User: The target is small ribosomal subunit protein uS19: MGRSLKKGPFVDDHLMKKVEAQQGAEKKKVIKTWSRRSTIFPSFVGFTIAVYDGRKHVPVYIQEDMVGHKLGEFAPTRTYRGHVADDKKTKR

The starting nanobody is: EVQVVESGGGLVQPGGSLRLSCAASGFDFSEVGVEVGWYRQAPGNQHERVAIILENGITLYPDSVKGRFTISRDNAKNTGYLQMNSLKSEDTAVYYCATIVILEGDYVRRYWGQGTQVTVSS

In silico complex, binder last:
């Protein structure tokens, strides 16, 4: 199904832009993101992407066997399915 | 200065076990050490990742060692571990510990130890 493949892997534009901005860099900086649902693309390999888990950004060094997985798989939330109203100690 | 030192290598019979240790200094695992990984290199081969453990405890293994090797970390001791069970002759290699550290300016650096030899003698 061509339409499904065309809408298949999701990646946030802001994340992709941050990756692209560093593609030629000799030294790489951590890329922070809230985009847990973004798919790891081959161009992400070699970057460290810090993924929000509901409390902090968890740095993940991207390796080839992670391609095709979603970033959130490496920063699971313990009790959250997304935004959580009961995180009252941090006063969001 | 950041240092990573491996220990625990040696000679073992097939089917045996070894536990490797990875002692880190110059940073605190709980604050800046974001990943501990074990890699191995046999002569003529590229480095192969055999285990990683993230700061949050998530582990990854390739199929070649899954079920036989277990990575862990003890942040209080600034030490990573690799428990290797059911060793085979093809596990013979120099084993390297590597850690990922975030430096000032948010720059990312990987630090490697000098390696420890593991030999599984048939």
């Amino acid at each position: 199904m061509g339409r499904s493949l065309k809408k298949g892997p999701f990646v946030d534009d802001h994340l992709m832009k941050k990756v692209e901005a560093q593609q030629g860099a000799e030294k790489k900086k951590v890329i922070k993101t809230w985009s847990r649902r973004s798919t790891i693309f081959p161009s992400f390999v070699g970057f460290t992407i810090a993924v929000y888990d509901g409390r902090k950004h968890v740095p993940v060094y991207i390796q080839e066997d992670m391609v095709g997985h979603k970033l959130g798989e490496f920063a699971p939330t313990r009790t959250y399915r997304g935004h959580v109203a009961d995180d009252k100690k941090t006063k969001r | 200065e950041v240092q990573v030192v491996e220990s625990g290598g040696g000679l073992v019979q097939p089917g045996g076990s070894l536990r490797l240790s990875c002692a880190a200094s110059g940073f605190d695992f709980s604050e800046v050490g974001v990943e501990v990984g074990w890699y191995r290199q046999a002569p003529g081969n590229q480095h192969e990742r055999v285990a990683i453990i993230l700061e949050n405890g998530i582990t990854l293994y390739p199929d070649s060692v899954k079920g036989r090797f277990t990575i862990s970390r003890d942040n209080a001791k600034n030490t990573g571990y690799l428990q290797m069970n059911s060793l085979k002759s093809e596990d013979t290699a120099v084993y390297y510990c590597a850690t990922i550290v975030i430096l000032e300016g948010d720059y990312v650096r990987r630090y490697w130890g000098q390696g420890t030899q593991v030999t599984v003698s048939s």

Where do they meet?

Model: Every structure and effect on binding described here is computed, not measured. Numbering is sequential along each chain and follows no antibody scheme.

The nanobody's CDR3 loop pairs backbone to backbone with target Lys28 and Val30, and covers target Pro59 and Tyr61. CDR2 rests against target Met66, Phe74 and Pro76, while the framework makes polar contacts with target Gln63 and Asp65. Each nanobody mutant is compared with the reference, the best design so far.

User: What do Leu60Arg and Leu103Gly do?

Model: They give a predicted gain and enter the reference. In CDR2, Arg60 keeps leucine's packing against target Met66 and Phe74 and adds a salt bridge to target Asp65. CDR3 position 103 has no lasting contact before or after. The bridge may help, but neither mutation is tested alone.

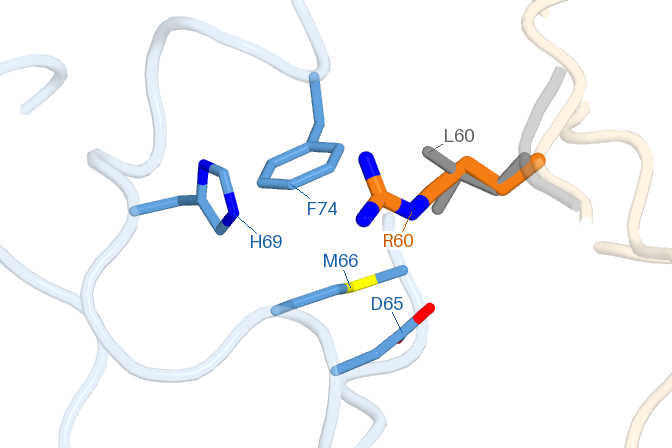
Leu60Arg beside target Asp65, Met66 and Phe74, with the old side chain gray, the new one orange and target residues blue. Dashes in these pictures mark polar contacts in a single prediction; the text follows the consensus of the predictions, so the two can differ.

User: What about Glu35Gly, Arg60Glu and Arg110Gln?

Model: A large predicted loss follows, with no reliable placement of the mutant. In the reference, binder Glu35 and Arg110 hydrogen-bond to target Gln63 and Tyr61, respectively. Both bonds are at risk, and Glu60 would face target Asp65 with a like charge.

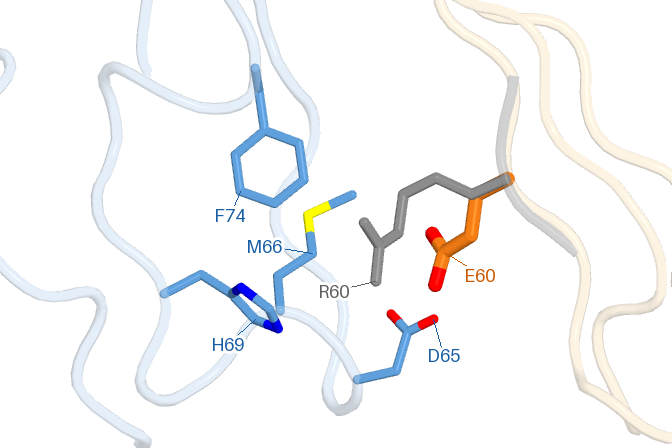
Arg60Glu overlaid on the earlier pose, near target Asp65, Met66 and Phe74.

User: And Asp106His, in CDR3?

Model: It is expected to reduce affinity sharply. Asp106 makes a backbone hydrogen bond with target Val30, whereas the mutant has no dependable pose. Histidine has the same backbone groups, so that bond alone does not explain the loss.

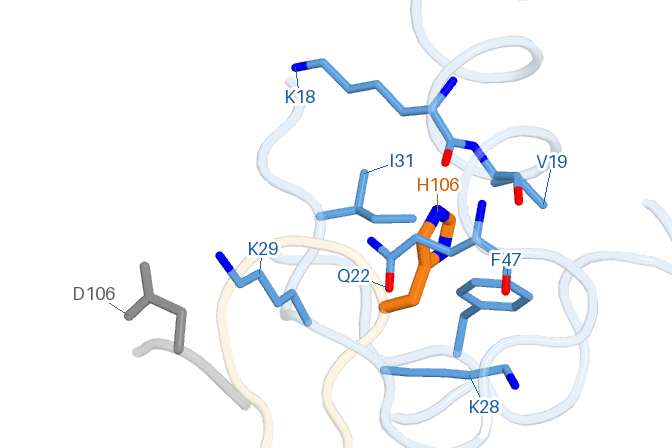
Asp106His overlaid on the earlier pose, near target Lys28, Lys29 and Ile31.

User: How does Asp106Lys fare?

Model: It too is predicted to be very harmful, leaving the binding mode uncertain. The neighboring target loop carries Lys27, Lys28 and Lys29, which plausibly favor an acid over another positive charge.

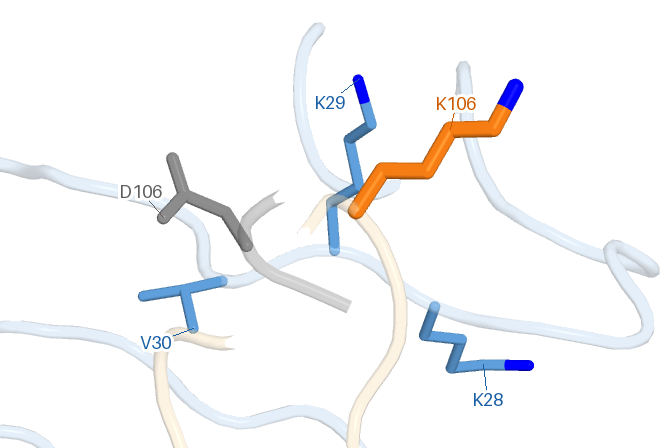
Asp106Lys overlaid on the earlier pose, beside target Lys28, Lys29 and Val30.

User: What about Glu35Arg with Asp106Gly?

Model: The pair brings a large predicted loss and no trustworthy pose. Arginine replaces the CDR1 acid that bonds to target Gln63, and glycine may loosen the backbone paired with target Val30. Either could be responsible.

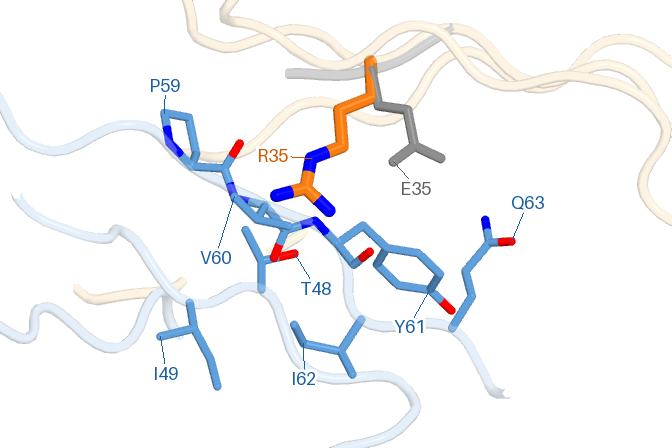
Glu35Arg overlaid on the earlier pose, near target Tyr61 and Gln63.

User: And Glu55Phe with Asp106Gln?

Model: These are expected to reduce affinity greatly, and the new contacts are uncertain. Phenylalanine may crowd target Pro59, where CDR2's Glu55 rests, while glutamine removes the charge at binder position 106.

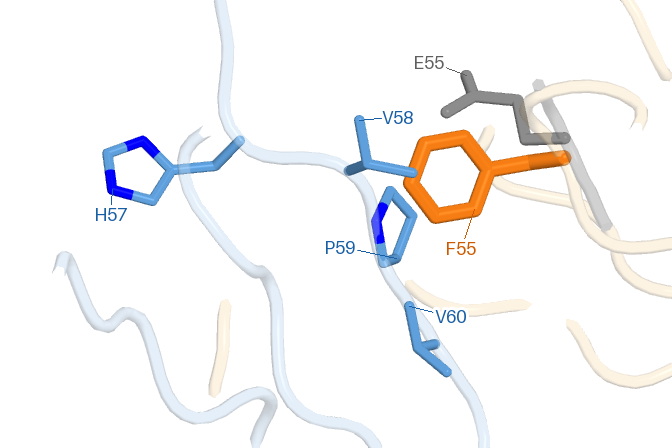
Glu55Phe overlaid on the earlier pose, near target Val58 and Pro59.

User: What comes of Val32Gln, Gly57Asp and Ile58Leu?

Model: Together they are predicted to be helpful, and all three join the reference. Binder positions 32 and 57 make no stable contact in either form. Leu58 lies against target Phe74 and Pro76 as isoleucine does, and binder Arg60 loses its salt bridge. Leucine may fit this nonpolar patch better, though the contacts do not show why.

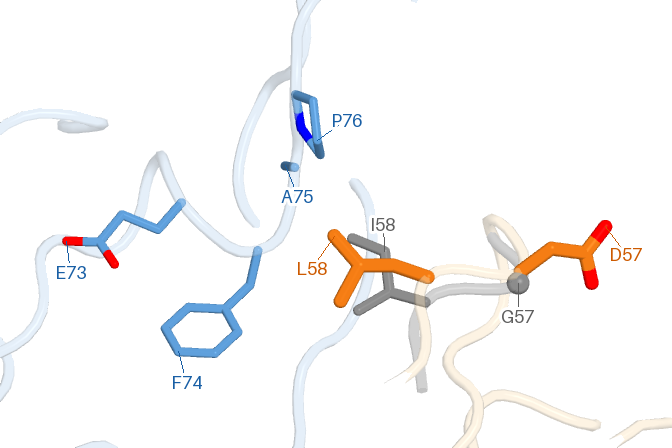
Ile58Leu and Gly57Asp, with target Phe74 and Pro76.

User: What about Asp106Gly with Val108Ile?

Model: The predicted loss is large, with no credible pose. Binder Val108 pairs with the backbone of target Lys28 and nestles against target Val30 and Thr48. Extra bulk could disturb that fit, but losing Asp106 may be enough.

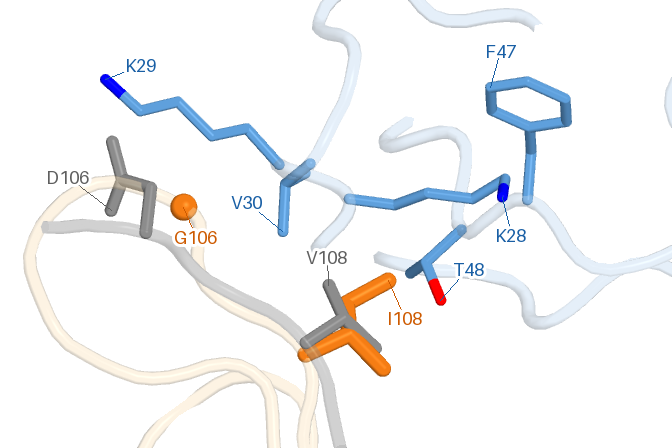
Val108Ile and Asp106Gly overlaid on the earlier pose, near target Lys28, Val30 and Thr48.

User: And Asn56Phe, in CDR2?

Model: It is predicted to be very harmful. Asn56 touches target Val58 and hydrogen-bonds to the backbone of target Phe74. A phenyl ring cannot make that bond, and the mutant cannot be placed reliably.

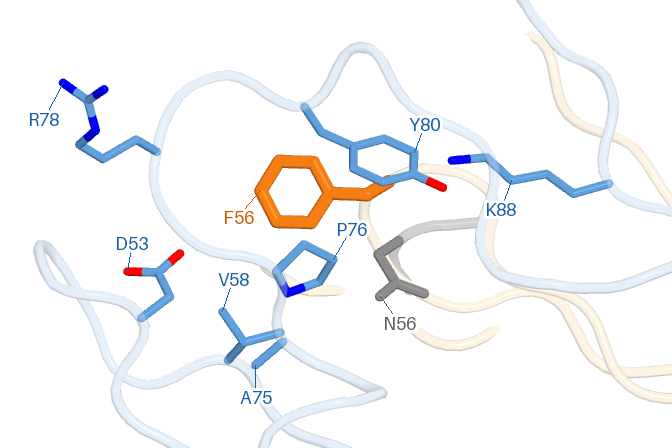
Asn56Phe, with target Val58, Ala75 and Pro76.

User: How about Asn56Trp?

Model: This also gives a large predicted loss and an uncertain pose. Tryptophan can donate a hydrogen bond, so the position probably needs asparagine's small size and geometry as well.

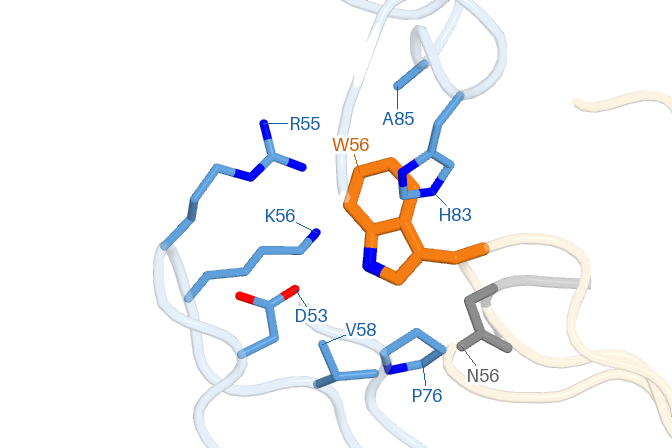
Asn56Trp, with target Lys56, Val58 and Pro76.

User: What does Arg110Phe do?

Model: It is expected to reduce affinity steeply, with no convincing pose. In CDR3, Arg110 both lies against target Tyr61 and hydrogen-bonds to it. A rigid ring apparently cannot stand in for that flexible, polar side chain.

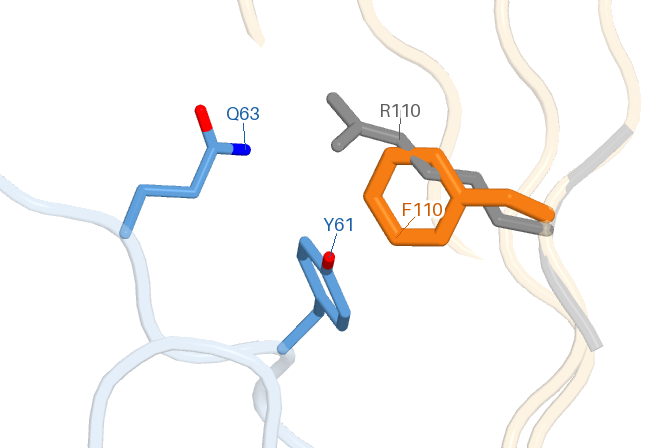
Arg110Phe overlaid on the earlier pose, beside target Tyr61 and Gln63.

User: And Arg109Ser?

Model: This is a predicted gain, and the reference takes it on. Neither side chain holds a steady contact, so the interface offers no direct explanation. Less positive charge near a basic target, or a change in CDR3 shape, might help.

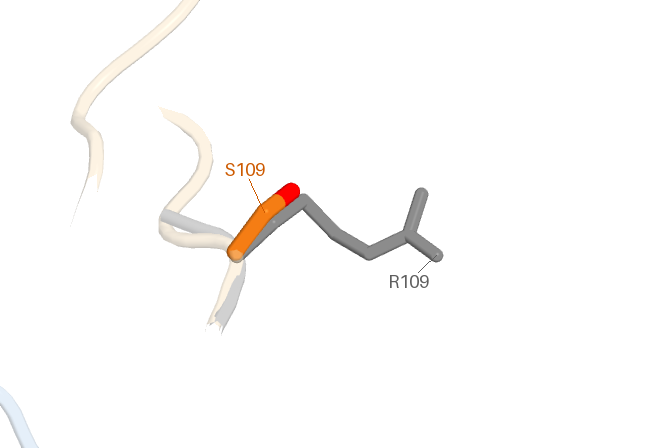
Arg109Ser, with the old binder overlaid on the new pose and no target residue close enough to draw.

User: What about Val34Phe with Arg60Lys?

Model: The pair is predicted to be harmless but no real help, so the reference stays. CDR1 position 34 loses its contact with target Pro59. Lys60 still meets target Phe74 but lacks the bond Arg60 now makes to the backbone of target Glu73. New packing of binder Leu54 against target Val60 may compensate.

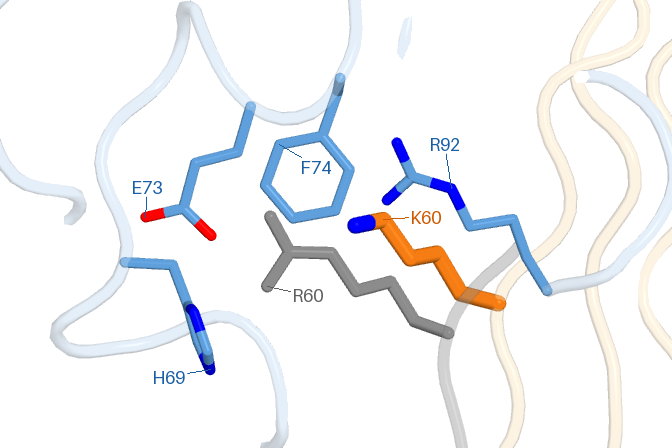
Arg60Lys beside target Glu73 and Phe74.

User: And Arg60Lys, Ile102Val and Asp106Leu?

Model: They produce a large predicted loss. Lys60 again lacks the bond to target Glu73, and the shorter Val102 reaches target Val30 but no longer Pro59. Leu106 keeps the backbone bond to target Val30, which fits a role for aspartate's side chain, though the three effects cannot be separated.

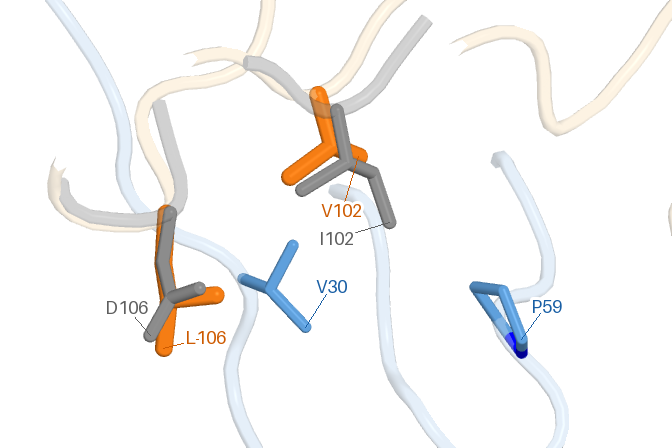
Asp106Leu and Ile102Val, with target Val30 and Pro59.

User: What do Asp57Gly, Leu58Ile and Arg60Leu do?

Model: Restoring these starting residues is predicted to be harmful. Binder position 57 still has no steady contact, and Ile58 keeps the same partners. Leu60 stays on target Phe74 but trades the bond to target Glu73 for packing against target Met66.

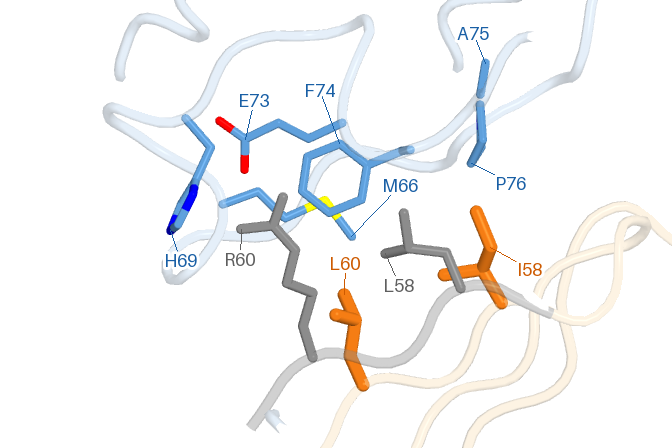
Leu58Ile and Arg60Leu, with target Met66, Glu73, Phe74 and Pro76.

User: And Leu58Ile alone?

Model: It is expected to reduce affinity. Both isomers touch target Phe74 and Pro76, so leucine's branching probably suits that surface better. Elsewhere, binder Glu35 and Arg49 gain hydrogen bonds to target Gln63, while Glu35 loses one to the backbone of target Tyr61.

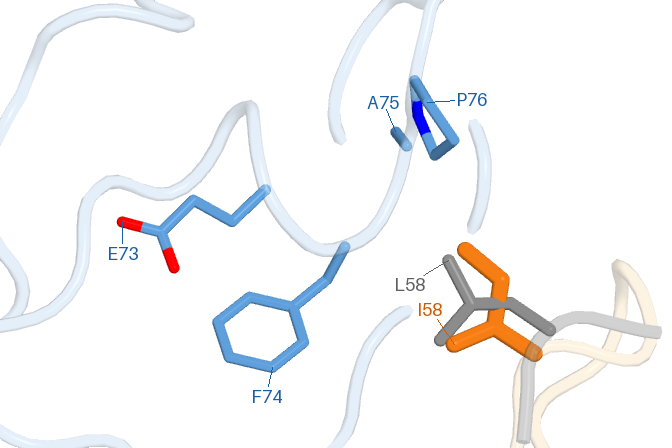
Leu58Ile beside target Phe74 and Pro76.

User: How does Ile102Tyr fare?

Model: The result is a large predicted loss, with no well-defined pose. In CDR3, Ile102 contacts target Val30 and Pro59, where tyrosine is probably too bulky.

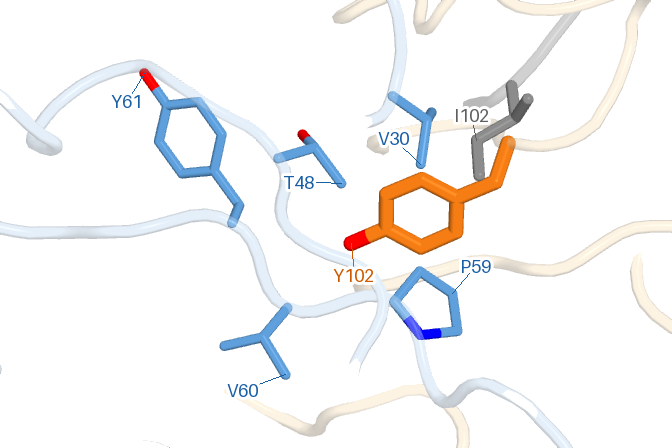
Ile102Tyr, with target Val30, Thr48 and Pro59.

User: What about Glu55Ser, Arg60Leu and Ile100Thr?

Model: They are expected to enhance affinity, and this mutant becomes the reference. Ser55 only grazes target Val58 and Pro59, whereas glutamate rests on the proline. Leu60 keeps target Phe74 without the bond to Glu73, and Thr100, like isoleucine, meets target Tyr61. Binder Val34 leaves target Pro59, and binder Arg110 loses its hydrogen bond. These thinner contacts do not explain the gain, and no single mutation can take the credit.

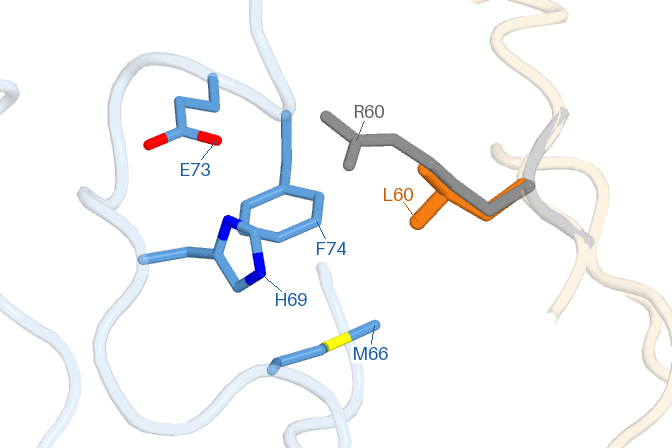
Arg60Leu beside target Met66, Glu73 and Phe74.

User: Which design is best overall?

Model: The current reference, with a large predicted gain over the start and a confidently modelled interface. It carries Val32Gln, Glu55Ser, Gly57Asp, Ile58Leu, Ile100Thr, Leu103Gly and Arg109Ser, with position 60 back at leucine.

Its sequence is: EVQVVESGGGLVQPGGSLRLSCAASGFDFSEQGVEVGWYRQAPGNQHERVAIILSNDLTLYPDSVKGRFTISRDNAKNTGYLQMNSLKSEDTAVYYCATTVIGEGDYVSRYWGQGTQVTVSS

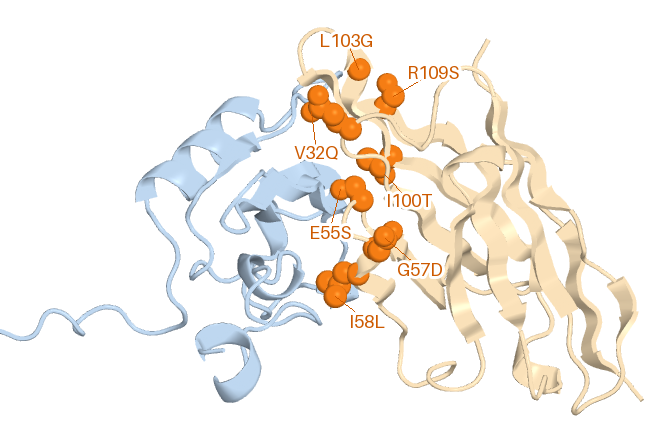
The final complex, with the target pale blue, the binder pale orange and side chains that differ from the start as orange spheres.

User: What does this target want from a binder?

Model: The predictions favor a CDR3 whose Asp106 and Val108 pair with the backbone of the target's lysine-rich loop, with Tyr107 against target Lys27 and Lys29. They also favor a medium aliphatic side chain at binder position 102, and Arg110 against target Tyr61.

In CDR2, they favor the small, polar Asn56 bonding to the backbone of target Phe74, with leucines around that ring, most clearly at binder position 58. Binder position 60 is more tolerant. Polar binder residues Glu35, Tyr39 and Arg49 complete the interface at target Tyr61, Gln63 and Asp65.

The changes to avoid in the binder are aromatic rings at 56, 102 and 110, isoleucine at 58, and replacement of Asp106, since every mutant lacking it shows a large predicted loss.